Biochemist: How does a nanobody grip a surface where greasy side chains lie among glutamates and polar amides, which are costly to strip of water? That is the problem posed by this YolD-like family protein from Bacillus.

The target sequence is: MMLPEHVSLLRELESNRNRMKRPVLDMSQIEDMERVICEAMEFNMPVQFAVFKPLPFLNGVEMGEVIYIEGKIHYINQTRKVFHVVDSKGDTNLIKFEDVVGVKAK

The starting nanobody is: EVQLVESGGGVVQPGGSLRLSCAASGFTLGNYPVYWYRQAAGIERELIASILTESITYYVDSVKGRFTISRDNSENTMYLQMNSLRAEDTGLYYCAAGPLHSEMRGLSLYWGQGTLVTVSS

Co-folded model of the target and the binder:
């Protein structure tokens, strides 16, 4: 029979399995993302965004997970700093500039 | 030395037109995204138009259809054609240049000093 605190610890460890700190990109990675974004928009090519999704802070540290959104960049709202990405189902995905951690052509 | 110098500001009546110019020196303007911002009294500087590539432009909703951003790479100069001007267009207009990633990460663009546009009835 497991003690209640052991069950709680196991649940905490399981819930943290995919959590990570917000990735820090170097300038080369950021420049590469800009090239991919501009080329994909110019030639109407689909891209895959890697997007950091924040979760509740852990011990005062921002934690989250990376999700992937694939589609064509329909619009860049530079005022709100948001990409409008239309996926293959025709749904619009709003991706904040600050949450983009990778982009590649598909 | 890198410089951006705006010109063409002035006083104009509502419904009038102005063309702003921004001459770049010390770098090739055509190698970077370019931007126009404006700042009205008591308001933070806002982006109003940009060219990311020769075929990708952006306009804030309040100026769409009235303002046109353009660039002449042979003269290393960018422009803002402003038509159907309104009182709320009054403000200090800045040109800026720099990679899109500067916007994505809150890094500093290179800025001009600004040119004043006053739309008065």
């Amino acid at each position: 029979m497991m003690l209640p605190e052991h069950v709680s610890l196991l649940r905490e460890l399981e819930s943290n399995r995919n959590r990570m700190k917000r990735p820090v990109l170097d300038m080369s990675q950021i420049e590469d993302m800009e090239r991919v974004i501009c080329e994909a928009m110019e030639f109407n090519m689909p891209v895959q965004f890697a997007v950091f999704k924040p979760l509740p802070f852990l011990n005062g540290v921002e934690m989250g997970e990376v999700i992937y959104i694939e589609g064509k960049i329909h619009y860049i709202n530079q005022t709100r700093k948001v990409f409008h990405v239309v996926d293959s189902k025709g749904d619009t995905n709003l991706i904040k500039f600050e949450d983009v951690v990778g982009v590649k052509a598909k | 030395e890198v410089q951006l110098v705006e010109s063409g500001g002035g006083v104009v009546q509502p419904g009038g037109s102005l063309r702003l110019s921004c001459a770049a020196s010390g770098f090739t303007l055509g190698n970077y995204p370019v931007y126009w911002y404006r700042q009205a009294a008591g308001i933070e500087r806002e982006l109003i138009a940009s060219i990311l590539t020769e075929s990708i432009t952006y306009y804030v909703d309040s100026v769409k259809g009235r303002f046109t951003i353009s660039r002449d790479n042979s003269e290393n100069t960018m422009y803002l054609q402003m038509n159907s001007l309104r009182a709320e267009d009054t403000g200090l207009y800045y040109c800026a240049a720099g990679p899109l990633h500067s916007e994505m990460r809150g890094l500093s663009l290179y800025w001009g000093q600004g040119t004043l546009v006053t739309v008065s009835s």

Structural biologist: The structures and the changes in binding all come from computational predictions of each variant's interface, and none is measured. Residues are numbered sequentially along each chain, without an antibody numbering scheme. Every substitution is made in the binder, on the best design so far.

Biochemist: What does L100->Y do in CDR3?

Structural biologist: L100 rests against target E34 and hydrogen bonds to it through its backbone. Tyrosine is predicted to be damaging. The variant cannot be placed reliably, so it is only an inference that the larger ring fits poorly.

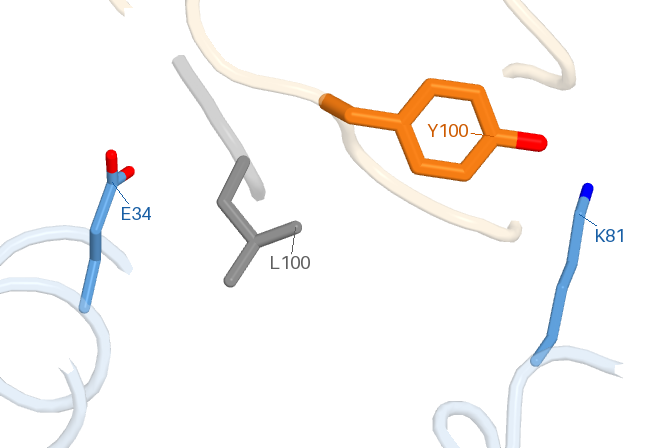
L100->Y is laid onto the earlier pose, with the old side chain gray, the new one orange, and target E34 and K81 blue. Dashes in these pictures mark polar contacts in a single prediction; the text goes by what most predictions agree on, which may be fewer bonds.

Biochemist: And Y35->Q in CDR1?

Structural biologist: Y35 only grazes target Q78. The design is predicted to bind worse, and its pose is uncertain. So faint a contact hardly explains this, though the ring may support the binder's own loops.

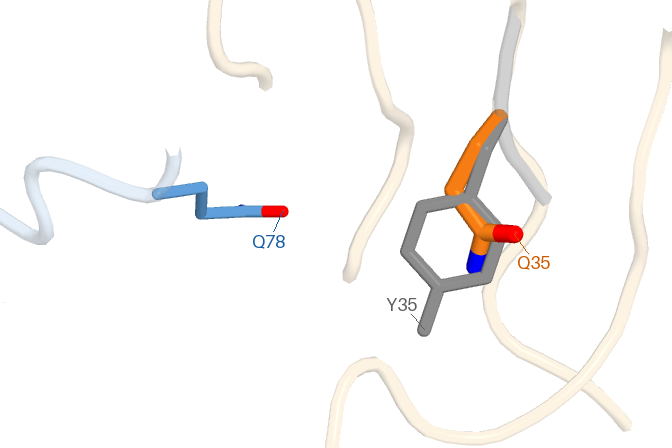
Y35->Q is overlaid on the earlier pose beside target Q78.

Biochemist: What about P99->E in CDR3?

Structural biologist: P99 makes glancing contact with target E34. Glutamate gives a predicted loss, with no dependable pose. A negative charge beside that target carboxylate would plausibly be repelled.

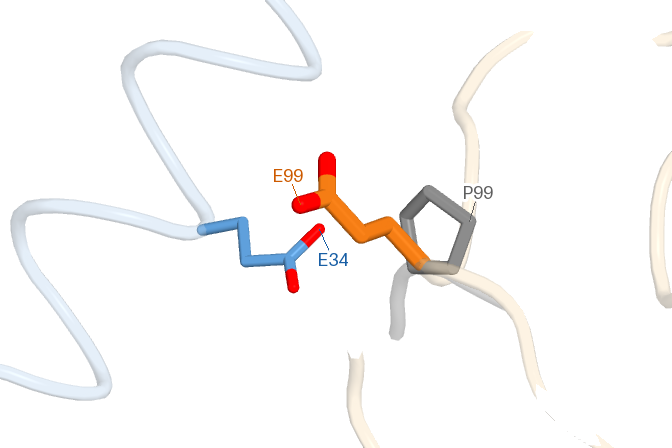
P99->E is superimposed on the earlier pose near target E34.

Biochemist: How does I56->P fare in CDR2?

Structural biologist: I56 lies against target M41. Proline is predicted to destabilize the complex, so the starting design stays. No trustworthy pose emerges, but proline might distort the loop while offering the methionine less hydrocarbon.

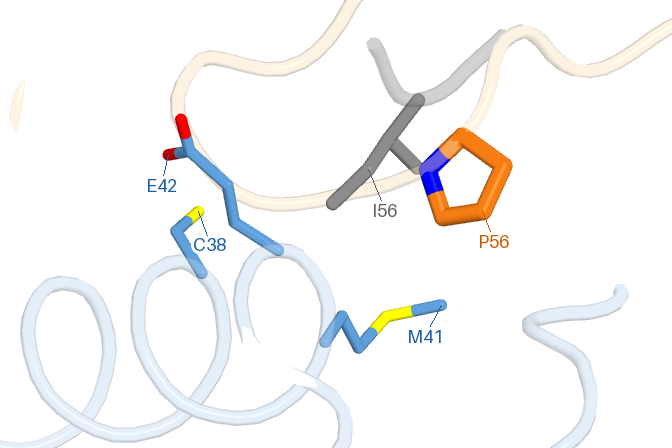
I56->P is set onto the earlier pose with target C38, M41 and E42.

Biochemist: What happens with H101->F in CDR3?

Structural biologist: H101 touches target M27 and I30, and hydrogen bonds to target E34 through both side chain and backbone. Phenylalanine brings a large predicted gain, making this the best design so far. The backbone bond remains, and the ring contacts target I30, M33, E34, I37, F83, F97 and V100. Filling that mostly hydrophobic pocket probably outweighs the lost side-chain hydrogen bond.

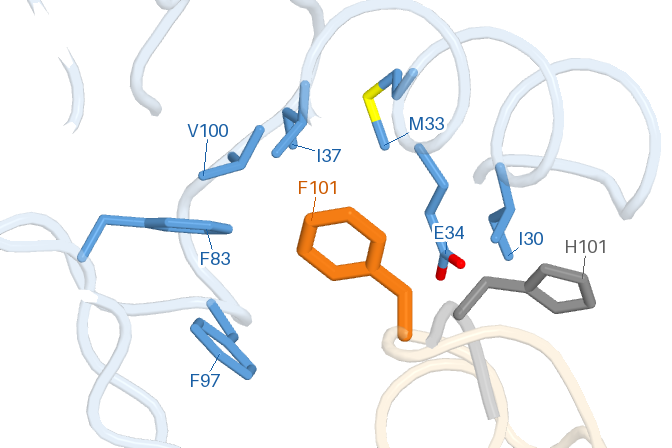
H101->F is shown among target I30, M33, E34, I37, F83, F97 and V100.

Biochemist: With F101 in place, what does Y58->D do in CDR2?

Structural biologist: Y58 lies along target N77, Q78 and T79, hydrogen bonding to both the backbone and side chain of T79. Aspartate is predicted to be damaging. The pose shifts, leaving D58 against target M41. Binder Y35 gains packing and a hydrogen bond with target Q78, and binder L52 reaches target M41. However, binder S50 and L100 lose their hydrogen bonds to target Q78 and E34, respectively. The tyrosine may help set the binder's orientation.

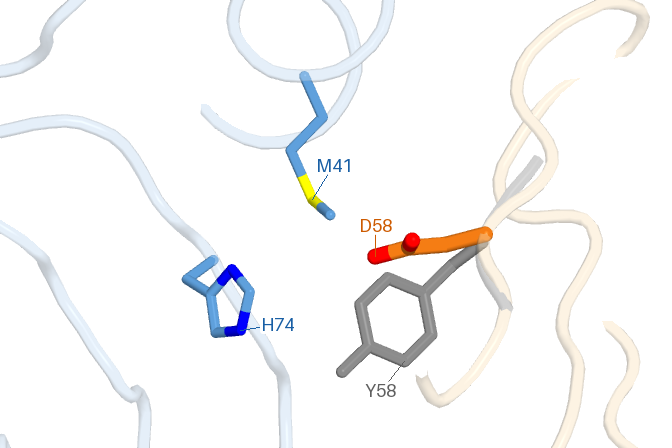
Y58->D appears with target M41 and H74, with the old binder laid onto the new pose.

Biochemist: What about P99->H?

Structural biologist: In the best design so far, P99 contacts target M27. The histidine design is predicted to bind far better and is carried forward. H99 meets target I30, E31 and E34, hydrogen bonding to both glutamates. Binder P33 now touches target E34 and binder L100 reaches target F83, while L100 and F101 give up contacts with E34. A hydrogen bond donor seems to suit this acidic patch, which would also explain why glutamate fares poorly here.

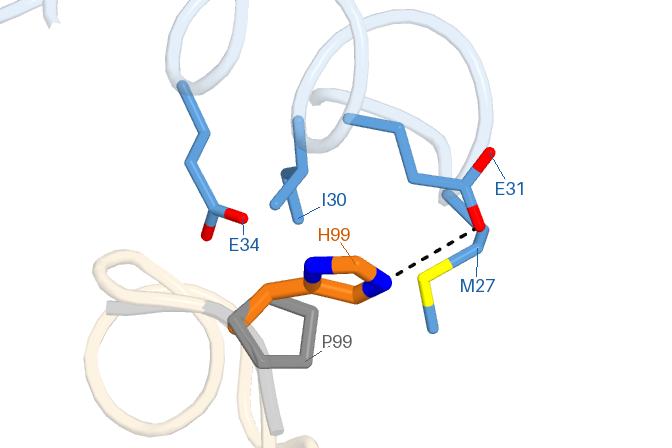
P99->H is shown with target M27, I30, E31 and E34.

Biochemist: How does Y58->D behave now that H99 is present?

Structural biologist: Y58 still sits against target N77 and Q78, with its bonds to target T79. The result is again a predicted loss. D58 merely brushes target Y75 and I76, and is probably too short to replace either the ring's packing or the hydroxyl's reach.

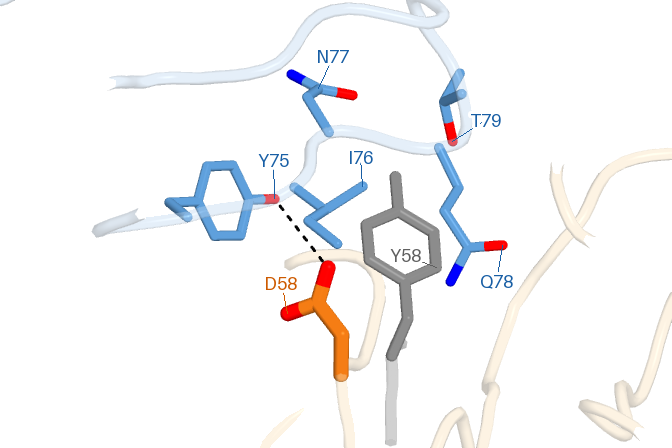
Y58->D is shown beside target Y75, I76, N77, Q78 and T79.

Biochemist: And adding a hydroxyl with F101->Y?

Structural biologist: F101 nestles among target I30, M33, I37, F83, F97 and V100. Tyrosine is predicted to destabilize the complex, so phenylalanine stays. The ring no longer reaches target I37 or V100. Binder L52 and Y58 gain some packing, but binder S55 loses a hydrogen bond to target E42, and binder L100 leaves target F83. The hydroxyl is probably costly to bury in so nonpolar a pocket.

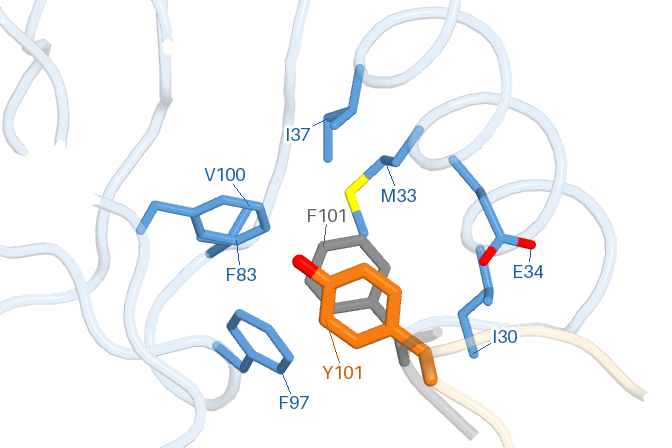
F101->Y is drawn among target I30, M33, E34, I37, F83, F97 and V100.

Biochemist: What does M104->V do in CDR3?

Structural biologist: M104 leans on target F97 and E98. Valine is predicted to be advantageous and joins H99 and F101 in the best design so far. It keeps those contacts and adds target K81, while binder L100 regains its packing against target E34. A compact, branched side chain may fit more snugly and has less flexibility to lose than methionine.

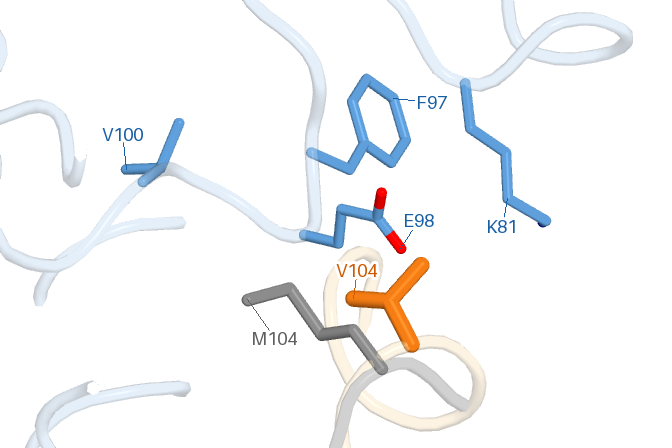
M104->V is shown with target K81, F97, E98 and V100.

Biochemist: What about Y58->R?

Structural biologist: Y58 contacts target N77 and Q78 and bonds to target T79, as before. The predicted loss with arginine is large. R58 only skims target M41 and Q78. Length and hydrogen bonding groups apparently cannot stand in for a rigid ring that holds its hydroxyl in place.

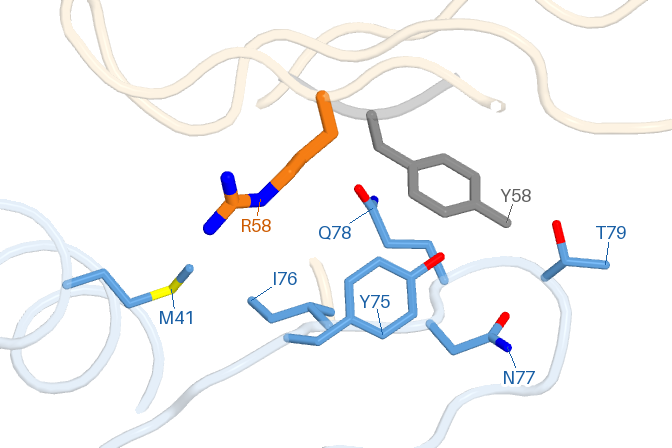
Y58->R is drawn with target M41, Y75, I76, N77, Q78 and T79.

Biochemist: And L107->Q in CDR3?

Structural biologist: L107 touches target M27. Glutamine is predicted to be tolerated, with about the same binding, and leucine is retained. Q107 makes the same contact, suggesting that this position does not need a strictly hydrophobic side chain.

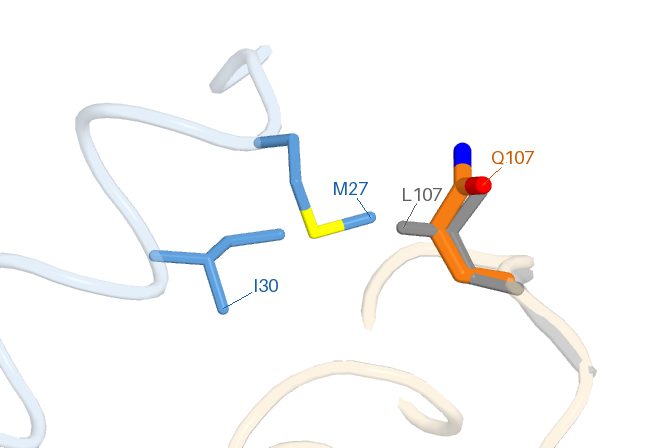
L107->Q is shown near target M27 and I30.

Biochemist: How does F101->Y fare alongside V104?

Structural biologist: F101 fills the same hydrophobic pocket on the target. This time tyrosine is predicted to be severely damaging. It forms a hydrogen bond to the backbone of target F97 but again loses target I37 and V100. Binder L100 also loses packing against target E34 and F83, and binder R105 loses its bond to the target V100 backbone. The new hydrogen bond seemingly cannot repay the disturbed packing.

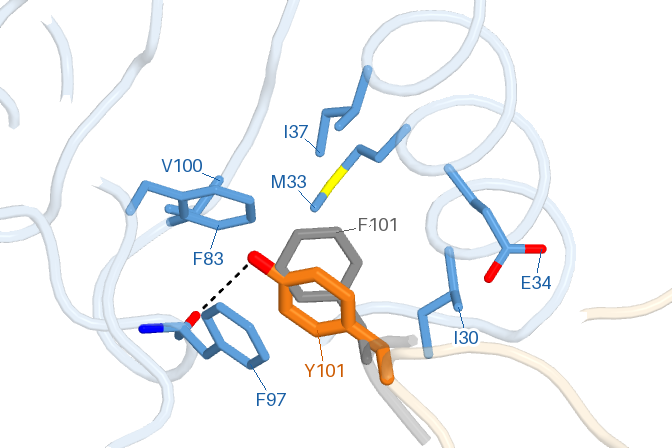
F101->Y appears with target I30, M33, E34, I37, F83, F97 and V100.

Biochemist: What does V104->K do?

Structural biologist: V104 sits against target K81, F97 and E98. With lysine, the design is predicted to bind worse. K104 has only marginal contact with target F97 and E98, and binder L100 loses touch with target Q78. Although target E98 offers an opposite charge, target K81 may repel the lysine, and a long, flexible chain may fit less well than valine.

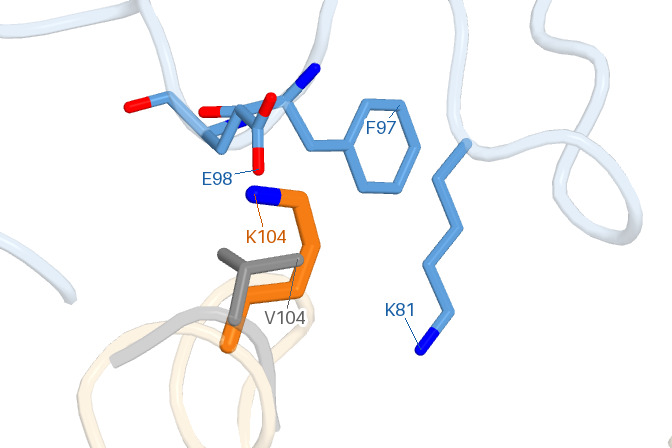
V104->K is shown beside target K81, F97 and E98.

Biochemist: What about I56->L?

Structural biologist: I56 now contacts target C38 and M41. Predicted binding is essentially unchanged, so isoleucine stays. Leucine keeps both contacts, though binder L107 slips away from target M27. Taken with the proline design, this suggests that either aliphatic shape serves, provided the backbone is not constrained.

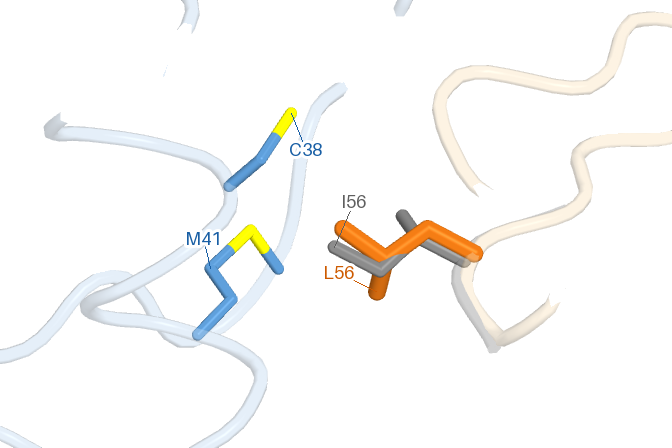
I56->L is drawn next to target C38 and M41.

Biochemist: And R105->M in CDR3?

Structural biologist: R105 lies across target L25 and I30 and hydrogen bonds to the backbone of target V100. Methionine is predicted to be roughly neutral and is not carried forward. It preserves that packing without the hydrogen bond, while binder L107 loses contact with target M27. Arginine's hydrocarbon stem may therefore matter more here than its charge.

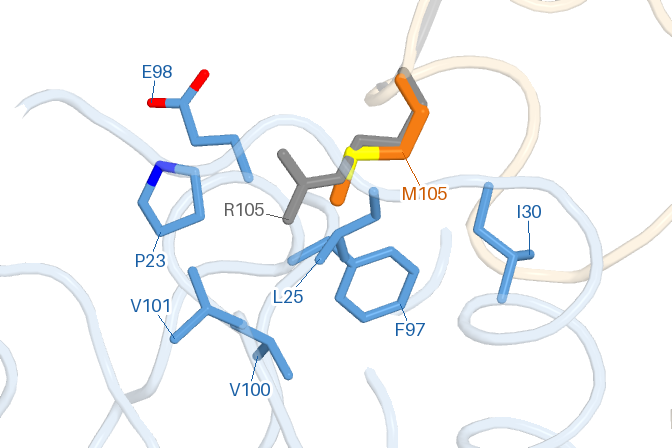
R105->M is shown with target P23, L25, I30, F97, E98, V100 and V101.

Biochemist: What happens with L52->S in CDR2?

Structural biologist: L52 rests on target C38. Serine is predicted to destabilize the complex greatly. There is no reliable pose to inspect, but a small polar side chain would presumably take away the hydrophobic cover over that cysteine.

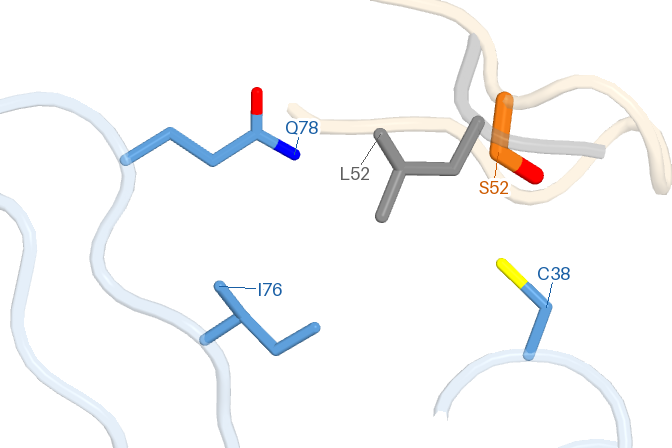
L52->S is laid onto the earlier pose near target C38, I76 and Q78.

Biochemist: And L52->D?

Structural biologist: This replaces the same leucine against target C38. It too brings a large predicted loss and leaves the binder's placement uncertain. Aspartate is closer to leucine in shape, so the two designs together suggest that nonpolar character is what counts.

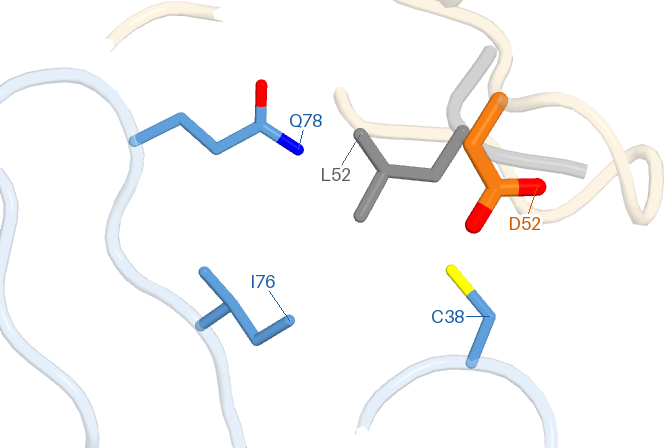
L52->D is overlaid on the earlier pose with target C38, I76 and Q78.

Biochemist: What does E103->G do in CDR3?

Structural biologist: E103 forms a salt bridge with target K81. Glycine is predicted to be damaging, so glutamate stays. G103 has no lasting contact with the target. Binder R105 gains bonds to the backbones of target F97 and E98 but leaves target L25, and binder H99 loses its bond to target E31. Both the missing charge pair and a looser loop could contribute.

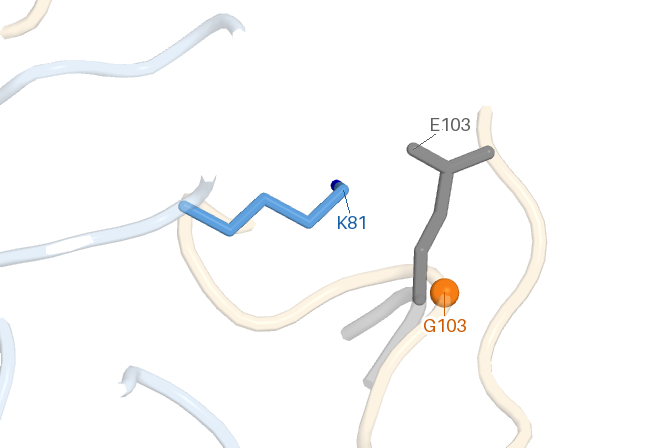
E103->G is shown with target K81.

Biochemist: Which design is best overall?

Structural biologist: It is the one carrying P99->H/H101->F/M104->V. It is predicted to bind far better than the starting design, and its interface is modelled with confidence.

Its sequence is: EVQLVESGGGVVQPGGSLRLSCAASGFTLGNYPVYWYRQAAGIERELIASILTESITYYVDSVKGRFTISRDNSENTMYLQMNSLRAEDTGLYYCAAGHLFSEVRGLSLYWGQGTLVTVSS

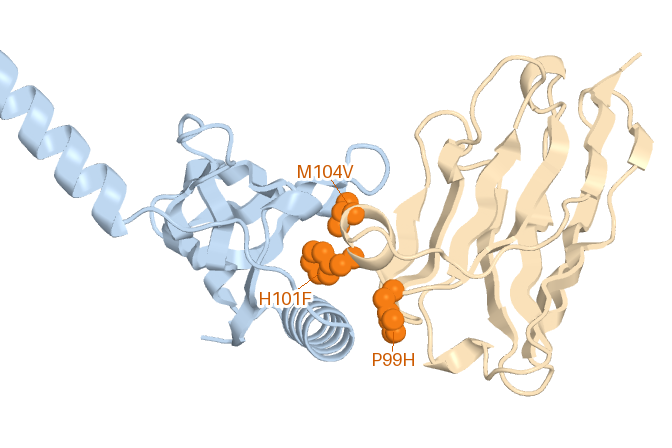
The whole final complex is shown with the target pale blue, the binder pale orange, and the side chains of P99->H/H101->F/M104->V as orange spheres.

Biochemist: So what does this target want from a binder?

Structural biologist: The predictions favor a CDR3 that matches each patch's chemistry. That means phenylalanine at 101 in the hydrophobic pocket around target I37, F83 and F97, and a hydrogen bond donor, histidine, at 99 facing target E31 and E34. Beside them, they favor leucine at 100, compact valine at 104, and glutamate at 103 paired with target K81.

In CDR2, they favor leucine at 52 and isoleucine or leucine at 56 over target C38 and M41, with tyrosine at 58 bonding to target T79. Binder Y35 is also worth keeping, despite its slight contact. Binder positions 105 and 107 appear more forgiving, accepting methionine and glutamine, respectively.

The choices to avoid in the binder, by these predictions, are tyrosine at 100 or 101, an acid at 99, glycine at 103, lysine at 104, small polar residues at 52, proline at 56, and a charged replacement for the ring at 58.